The target is a YbhB/YbcL family Raf kinase inhibitor-like protein from Pseudomonadota.

Target sequence: MNLIRTRFAPLAGALVLGCIGTAYAAGMQASSASFADGAAIPTLYGNNTSDCGGKGVSPQVSWSNLPAGTKSMAVLLLDLDGNMGLGYSHWVAYNIAADRGQLKEGEGQADRHGVTVGKNVRGEPIYLGPCPPVGDAPHHYVLTVIATDLAPTALPPGLNRDELMQALKGHALRGQSVVGRYAR

Starting binder: GDFDYDDDDDRFDDRERQFFRQYREALFRYLQGGDDDDDDDDRDFYLFQKLMYRNYKSYKKDFFFKKQ

Backbone model:
Amino acid sequence: MNLIRTRFAPLAGALVLGCIGTAYAAGMQASSASFADGAAIPTLYGNNTSDCGGKGVSPQVSWSNLPAGTKSMAVLLLDLDGNMGLGYSHWVAYNIAADRGQLKEGEGQADRHGVTVGKNVRGEPIYLGPCPPVGDAPHHYVLTVIATDLAPTALPPGLNRDELMQALKGHALRGQSVVGRYAR
Amino acid sequence: GDFDYDDDDDRFDDRERQFFRQYREALFRYLQGGDDDDDDDDRDFYLFQKLMYRNYKSYKKDFFFKKQ
Repeated sequence: MNLIRTRFAPLAGALVLGCIGTAYAAGMQASSASFADGAAIPTLYGNNTSDCGGKGVSPQVSWSNLPAGTKSMAVLLLDLDGNMGLGYSHWVAYNIAADRGQLKEGEGQADRHGVTVGKNVRGEPIYLGPCPPVGDAPHHYVLTVIATDLAPTALPPGLNRDELMQALKGHALRGQSVVGRYAR
Repeated sequence: GDFDYDDDDDRFDDRERQFFRQYREALFRYLQGGDDDDDDDDRDFYLFQKLMYRNYKSYKKDFFFKKQ
């Protein structure tokens, strides 16, 4: 009897499910006005050097419903198809005060205005727009937004992706991602 | 010419959505690993990235190129 019917009354489960459903719907959110999840990234945000054809503008990023204790944000852009699946790091932004609620379009270009921008795959402390090889199937760029309990002054400038990820261990409270596609 | 791929261009199919959900979760667990004493989390994330790359490339070929 207890082995088969050891469940609590539906009342408690129903209340918990209702609250959990609301919490999941209102849990930490991240989005970009620059591209929707699964959508193409406009060429405005593509690389502006060589024959890449983009304008080199850093994307807009929004976040909301942050975990309690969140003090700062980190933002990463990774070409997941690059480097045999280890990815190419296009953007390493951190030390961003959480109460900003967003980075506006172009605010993540380089170290300024309360944003620290670390080293991309080229070793340059700037946003590096997408520029996958011509004729490739679309590359998937994962925009990751991380809520941290670190103060927005805590980390030194010039970190690359791996150094930032190491520095965030034990300090990341929650993350969300938006995935864009880019081809040329 | 963009009418040849109208609806599925702007949306992930279910396998892609699952793949990126799993990728984000693995990254998050890695970041929450916390201690430098827990080297297993670092190895697990690195191995997960390699596995996800192989599965993603195989999945991409099986679904995108077969439809093309």

All structures and binding effects described here are computed, not measured.

## Step 1

Q: What happens when the binder's leucine 31 is mutated to isoleucine and tyrosine 53 to glutamate?

A: The pair is predicted to be deleterious. In the starting design, Leu31 on helix 1 nestles among the target's Ile146, Met165, Leu168 and Ala172, while Tyr53 on helix 2 covers target Met84 and Gly85. The variant cannot be placed reliably. Isoleucine's branching may fit poorly, or glutamate may be too polar for its patch.

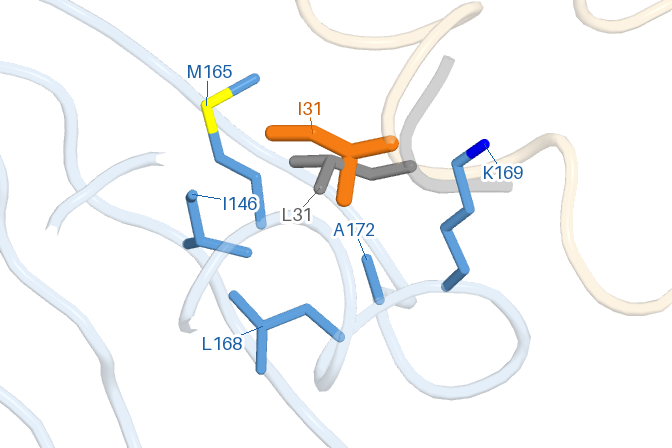
Leucine 31 to isoleucine near Ile146, Met165 and Leu168, with the old side chain gray, the new one orange and target residues blue. In every panel, a dashed line is a polar contact in that particular model; the description keeps to bonds found in a majority of the models.

## Step 2

Q: How does the binder fare with glutamate 16 to arginine, tyrosine 53 to asparagine and lysine 60 to proline?

A: These mutations are expected to hurt. Binder Glu16 and Lys60 form salt bridges with the target's Arg181 and Asp81, respectively. No dependable complex emerges for the variant, but arginine plausibly repels Arg181, proline may disrupt helix 2, and asparagine offers Met84 little nonpolar surface.

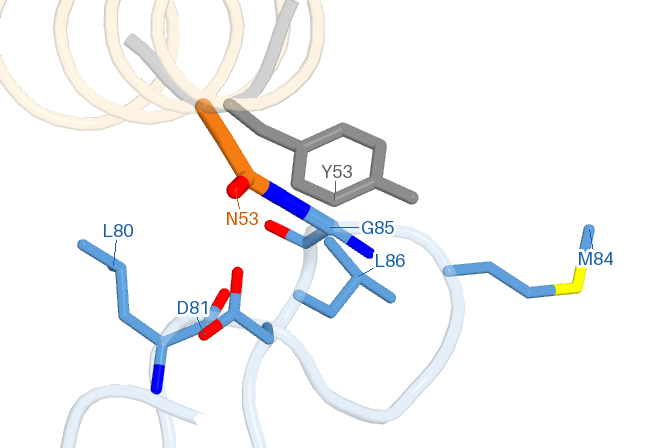
Tyrosine 53 to asparagine, beside target Met84 and Gly85.

## Step 3

Q: What follows from tyrosine 23 to leucine with tyrosine 56 to asparagine?

A: The predicted effect is deleterious. Binder Tyr23 lies against target Leu80 and Val142; Tyr56 rests on target Asp81 and His140, hydrogen-bonding to the latter. The variant's position is uncertain, and the smaller side chains may leave these surfaces uncovered.

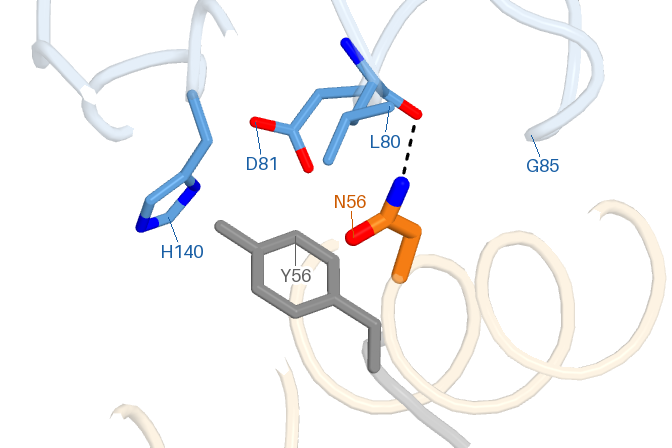
Tyrosine 56 to asparagine, near target Asp81 and His140.

## Step 4

Q: What about glutamate 16 to alanine, phenylalanine 20 to tryptophan and glutamine 49 to aspartate?

A: Together they are expected to hurt, and no reliable binding mode is found. Alanine cannot keep the salt bridge to target Arg181. Tryptophan may crowd the space that binder Phe20 fills among target Leu80, His140, Val142 and Val179. Binder Gln49 only grazes the target, so its role is unclear.

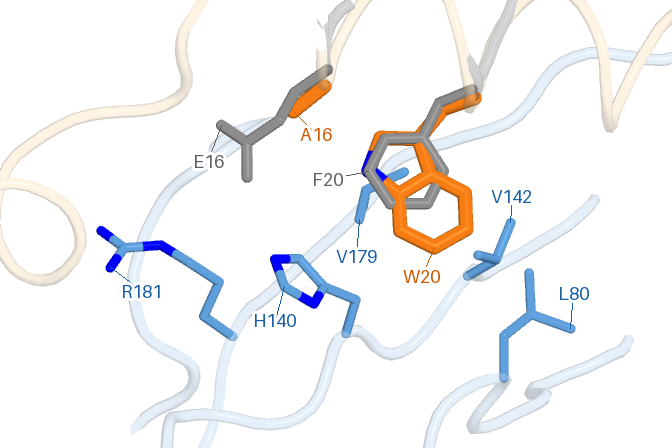
Phenylalanine 20 to tryptophan and glutamate 16 to alanine, near target His140, Val179 and Arg181.

## Step 5

Q: What is the effect of phenylalanine 28 to methionine with aspartate 41 to proline?

A: The pair is predicted to be strongly beneficial and gives the new working design. On helix 1, Met28 keeps phenylalanine's contact with target Arg174 and Gly175 but gives up Leu173, whose backbone now hydrogen-bonds to binder Gln32. Binder Tyr30 gains a backbone hydrogen bond with target Lys169, which Pro41 just brushes. Flexible methionine may let helix 1 settle, or proline may steady the start of helix 2; their contributions cannot be separated.

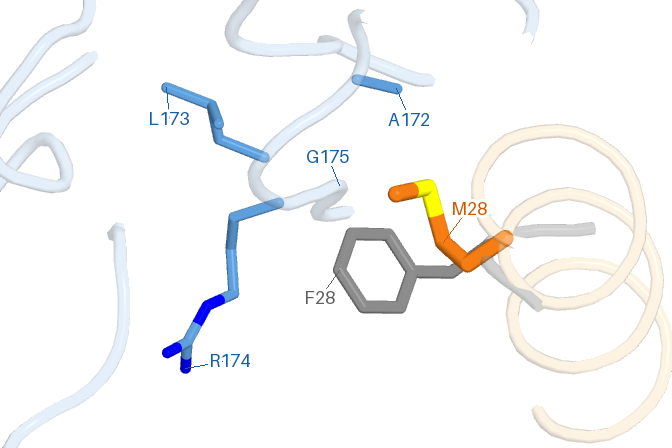
Phenylalanine 28 to methionine, beside target Leu173, Arg174 and Gly175.

## Step 6

Q: How do phenylalanine 20 to isoleucine, arginine 24 to histidine and tyrosine 56 to phenylalanine affect the working design?

A: They are expected to help, and all are carried forward. Where binder Arg24 leaned on target Gln176, His24 also hydrogen-bonds to Ser177 and the Gly175 backbone, so a compact polar ring may suit this strand. Binder Ile20 keeps target Val179 but loses His140 and Val142. Binder Phe56 still covers target Asp81, Met84 and Gly85, without tyrosine's hydrogen bond to the Asp81 backbone. The gain belongs to the set.

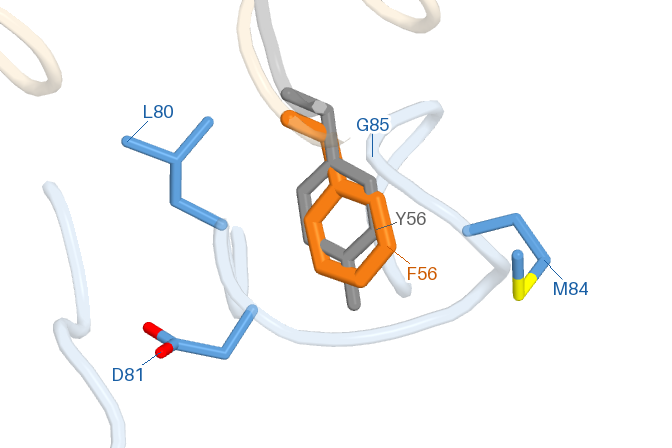
Tyrosine 56 to phenylalanine, against target Asp81, Met84 and Gly85.

## Step 7

Q: What comes of tyrosine 23 to asparagine with leucine 27 to phenylalanine?

A: This combination is predicted to be deleterious. Binder Tyr23 spans target Leu78, Leu80 and Val142, whereas Asn23 reaches only Leu80. Binder Phe27 keeps target Met165 and trades Thr144 for Leu78, while His24 loses its hydrogen bond to target Ser177. A larger neighbor apparently does not make up for the missing tyrosine ring.

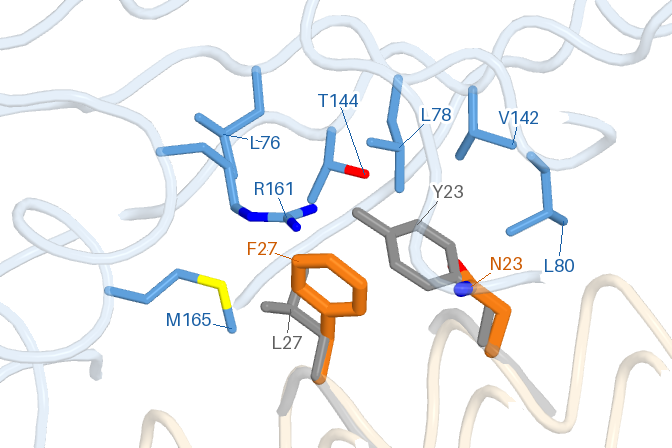
Leucine 27 to phenylalanine and tyrosine 23 to asparagine, near target Leu78, Leu80, Val142 and Met165.

## Step 8

Q: Suppose aspartate 2 goes to asparagine, phenylalanine 45 to aspartate and tyrosine 59 to leucine. What results?

A: The mutations are expected to hurt badly. Phe45 on helix 2 rests on target Asp162 and Met165, but Asp45 makes no lasting contact. The binder shifts, and its Tyr30 loses hold of target Gln166 and Lys169. Positions 2 and 59 have little or no contact before or after. Repulsion between Asp45 and Asp162 is one possible cause.

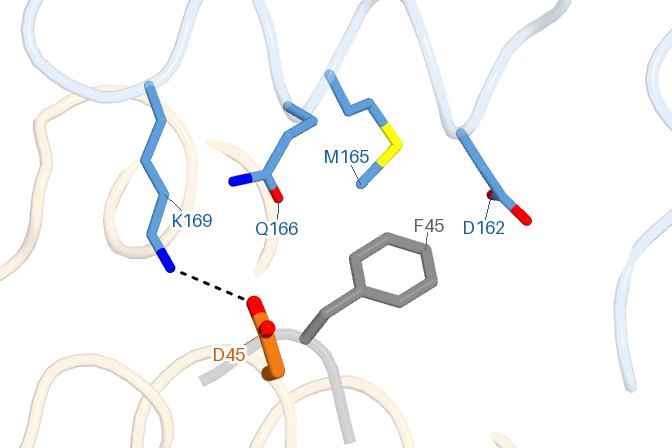
Phenylalanine 45 to aspartate, near target Asp162 and Met165.

## Step 9

Q: What does aspartate 35 to proline do alongside phenylalanine 56 to tyrosine?

A: The prediction is neutral, and the working design stands. Binder Tyr56 keeps target Met84 and Gly85 but leaves Asp81, which also loses its salt bridge to binder Lys60. In the loop between the helices, Pro35 skims target Lys169, while Gly34 and Asp36 bond to that lysine as Tyr30 gives up its hydrogen bond. Gains and losses seem to balance.

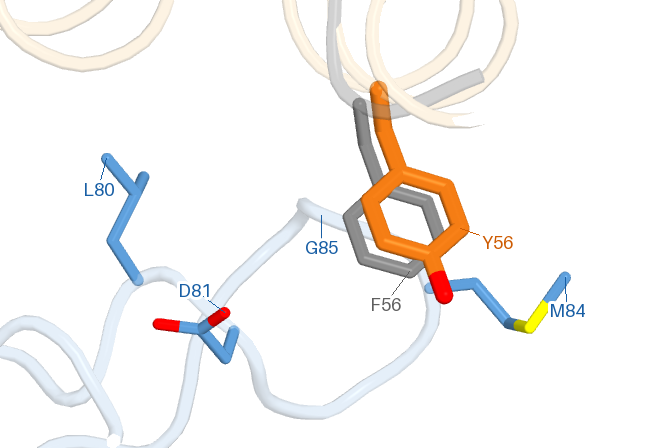
Phenylalanine 56 to tyrosine, near target Asp81, Met84 and Gly85.

## Step 10

Q: How does the design respond to glutamate 16 to threonine and phenylalanine 48 to tyrosine?

A: A deleterious effect is predicted. Binder Thr16 still touches target His140 but lacks glutamate's hydrogen bond to it and salt bridge to Arg181. The binder moves, and its Arg11 and Phe12 lose contacts with target Arg181, Gly38 and Val179. Binder Tyr48 stays on target Met165 and adds a hydrogen bond to Arg161, apparently too little compensation. Glutamate's charge and reach may secure this end of the interface.

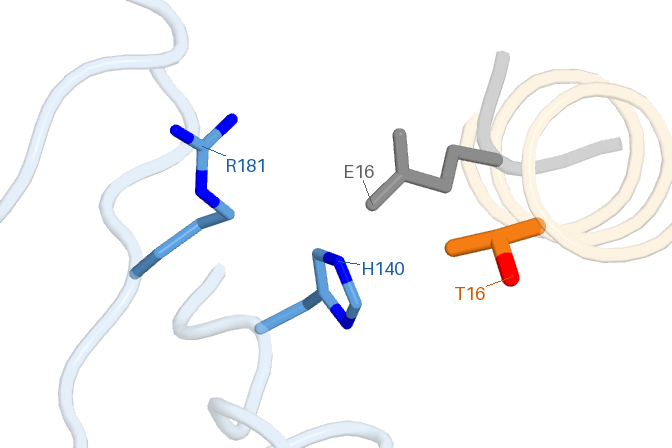
Glutamate 16 to threonine, beside target His140 and Arg181.

## Step 11

Q: What happens with aspartate 2 to leucine and phenylalanine 3 to tyrosine, in the binder's N-terminal loop?

A: The pair is predicted to be neutral and is not kept. Neither original residue contacts the target consistently. Now Tyr3 lies on target Ser177 and Val179, Leu2 grazes target Gln176 and Ser177, and binder Arg11 pairs with target Asp37. The cost of ordering a flexible tail may offset these additions.

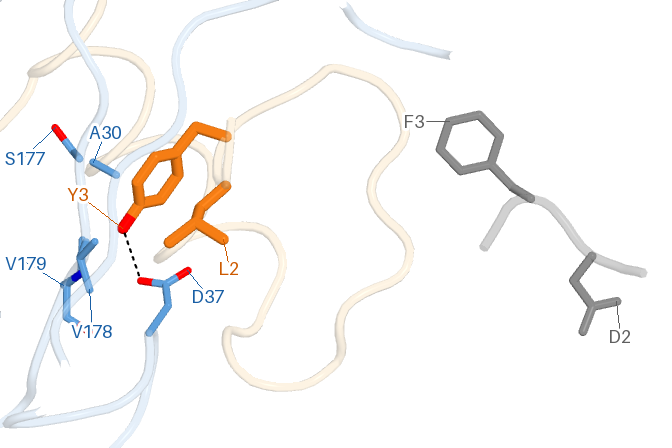
Phenylalanine 3 to tyrosine and aspartate 2 to leucine near target Ser177 and Val179, with the old binder laid onto the new pose.

## Step 12

Q: What is the result of leucine 27 to glutamate with phenylalanine 56 to arginine?

A: They are expected to hurt severely. Binder Leu27 sits against target Thr144 and Met165, and Phe56 covers the target loop around Met84. The variant has no trustworthy placement. Both mutations put charge where nonpolar side chains pack, probably at a high cost in shed water, even with target Asp81 near the arginine.

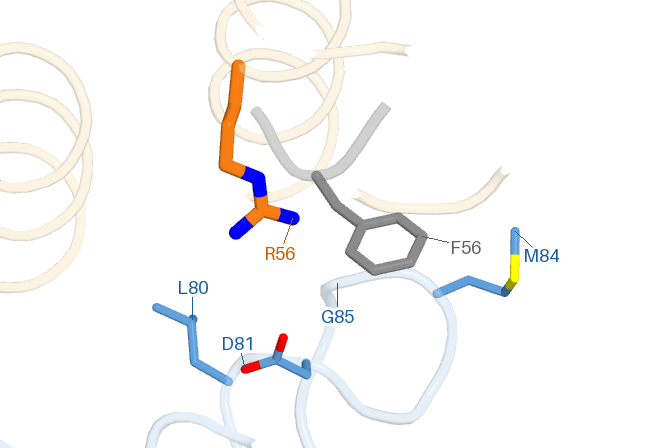
Phenylalanine 56 to arginine near target Asp81 and Met84, with the variant laid onto the earlier design's pose.

## Step 13

Q: And phenylalanine 12 to glutamate with tyrosine 23 to glycine?

A: The predicted outcome is strongly deleterious, with no convincing complex. Phe12, in the loop before helix 1, lies across target Gly38, Val179 and Arg181, and glutamate probably cannot replace that flat surface. Glycine removes the ring covering target Leu78, Leu80 and Val142 and may also loosen helix 1.

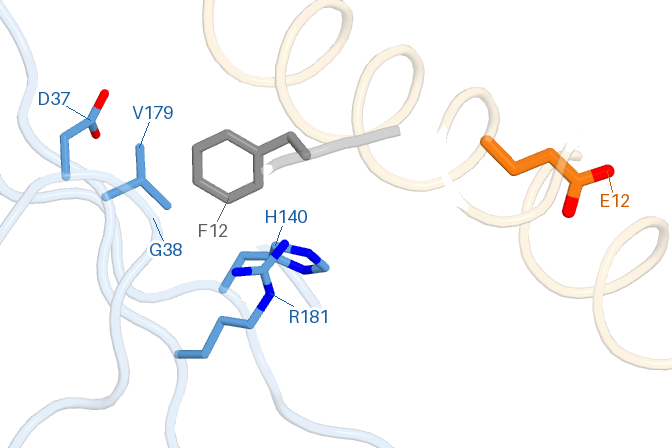
Phenylalanine 12 to glutamate near target Gly38, Val179 and Arg181, with the variant laid onto the earlier design's pose.

## Step 14

Q: What do glycine 33 to histidine, phenylalanine 45 to serine and lysine 60 to histidine do together?

A: They are predicted to be neutral, leaving the working design unchanged. Binder His33 makes a backbone hydrogen bond with target Lys169, which glycine only brushed, and His60 replaces the salt bridge to target Asp81 with a hydrogen bond. Binder Ser45 loses target Asp162 and Met165. Losing this ring is thus tolerable here, suggesting that step 8 suffered from aspartate's charge or the accompanying mutations.

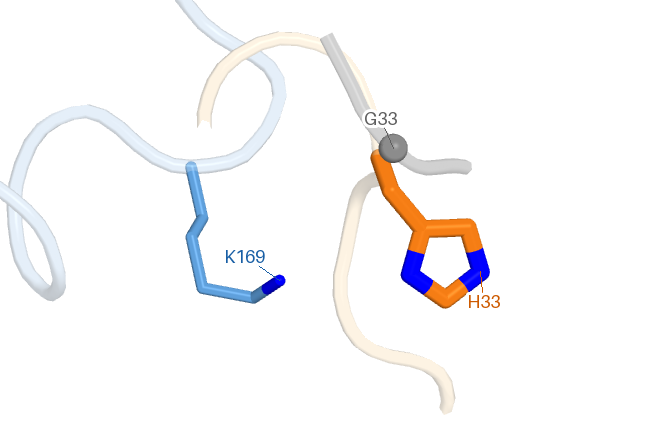
Glycine 33 to histidine, beside target Lys169.

## Step 15

Q: How do phenylalanine 3 to leucine, leucine 31 to aspartate and aspartate 39 to methionine fare?

A: The set is expected to hurt greatly, and its binding mode is unresolved. Binder loop positions 3 and 39 have little or no target contact beforehand. The likeliest cause is Asp31, which would put a charge into the hydrophobic pocket of target Ile146, Met165, Leu168 and Ala172.

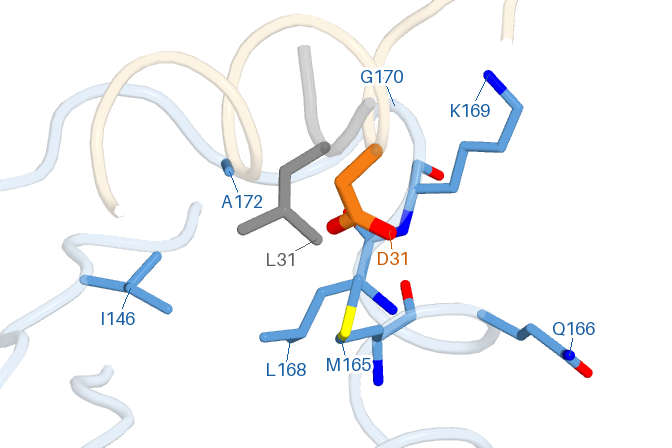
Leucine 31 to aspartate near target Ile146, Met165 and Leu168, with the variant laid onto the earlier design's pose.

## Step 16

Q: What follows from aspartate 2 to glutamate, phenylalanine 12 to tyrosine and phenylalanine 48 to histidine?

A: These are predicted to be strongly deleterious. Binder Tyr12 keeps phenylalanine's contacts and adds target His140, while position 2 stays free. His48 loses the contact Phe48 makes with target Met165. The binder shifts, breaking its Glu16 salt bridge to target Arg181 and its Tyr30 contacts with target Gln166 and Lys169. Either the added hydroxyl or the more polar ring at 48 could be responsible.

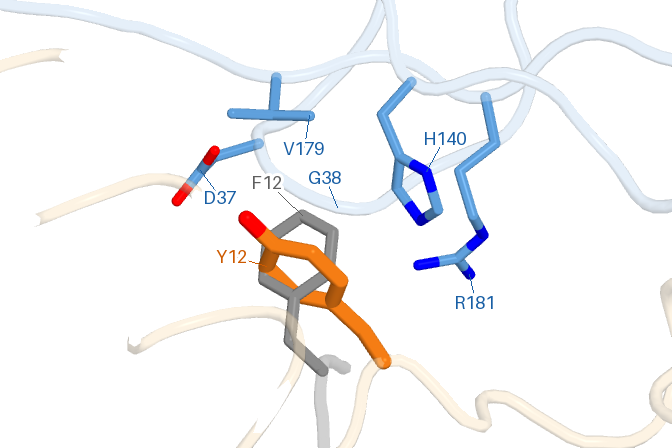
Phenylalanine 12 to tyrosine, near target His140, Val179 and Arg181.

## What the target wants

The best design is the working design from step 6, which includes the mutations of step 5. It is predicted to bind far better than the start, with a confidently modelled interface.

Final binder: GDFDYDDDDDRFDDRERQFIRQYHEALMRYLQGGDDDDDDPDRDFYLFQKLMYRNFKSYKKDFFFKKQ

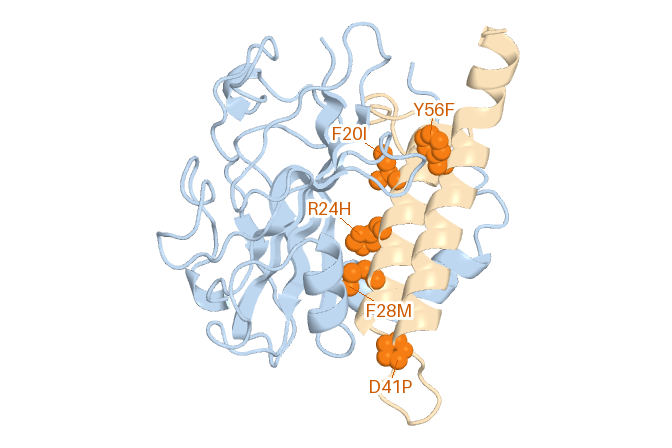
The final complex, with the target pale blue, the binder pale orange and side chains that differ from the start as orange spheres.

Because mutations were made in groups, single-position preferences are inferences. The predictions favor a largely hydrophobic face on binder helix 1: Tyr23 over target Leu78, Leu80 and Val142, Leu27 against Thr144 and Met165, and Leu31 in the pocket by Ile146. They also favor Ile20, hydrogen-bonding His24 and flexible Met28 along the target's strand from Arg174 to Val179, together with Pro41.

At one end, the favored binder has Phe12 and acidic Glu16 beside target Arg181. On helix 2, it has Phe48 on target Met165 and aromatic rings at 53 and 56 by target Met84. Binder positions 45 and 60 appear more tolerant, and extra loop contacts bring no predicted gain.

The predictions argue against charges at binder positions 12, 27, 31, 45 and 56, against shrinking Tyr23, and against removing the negative charge of Glu16.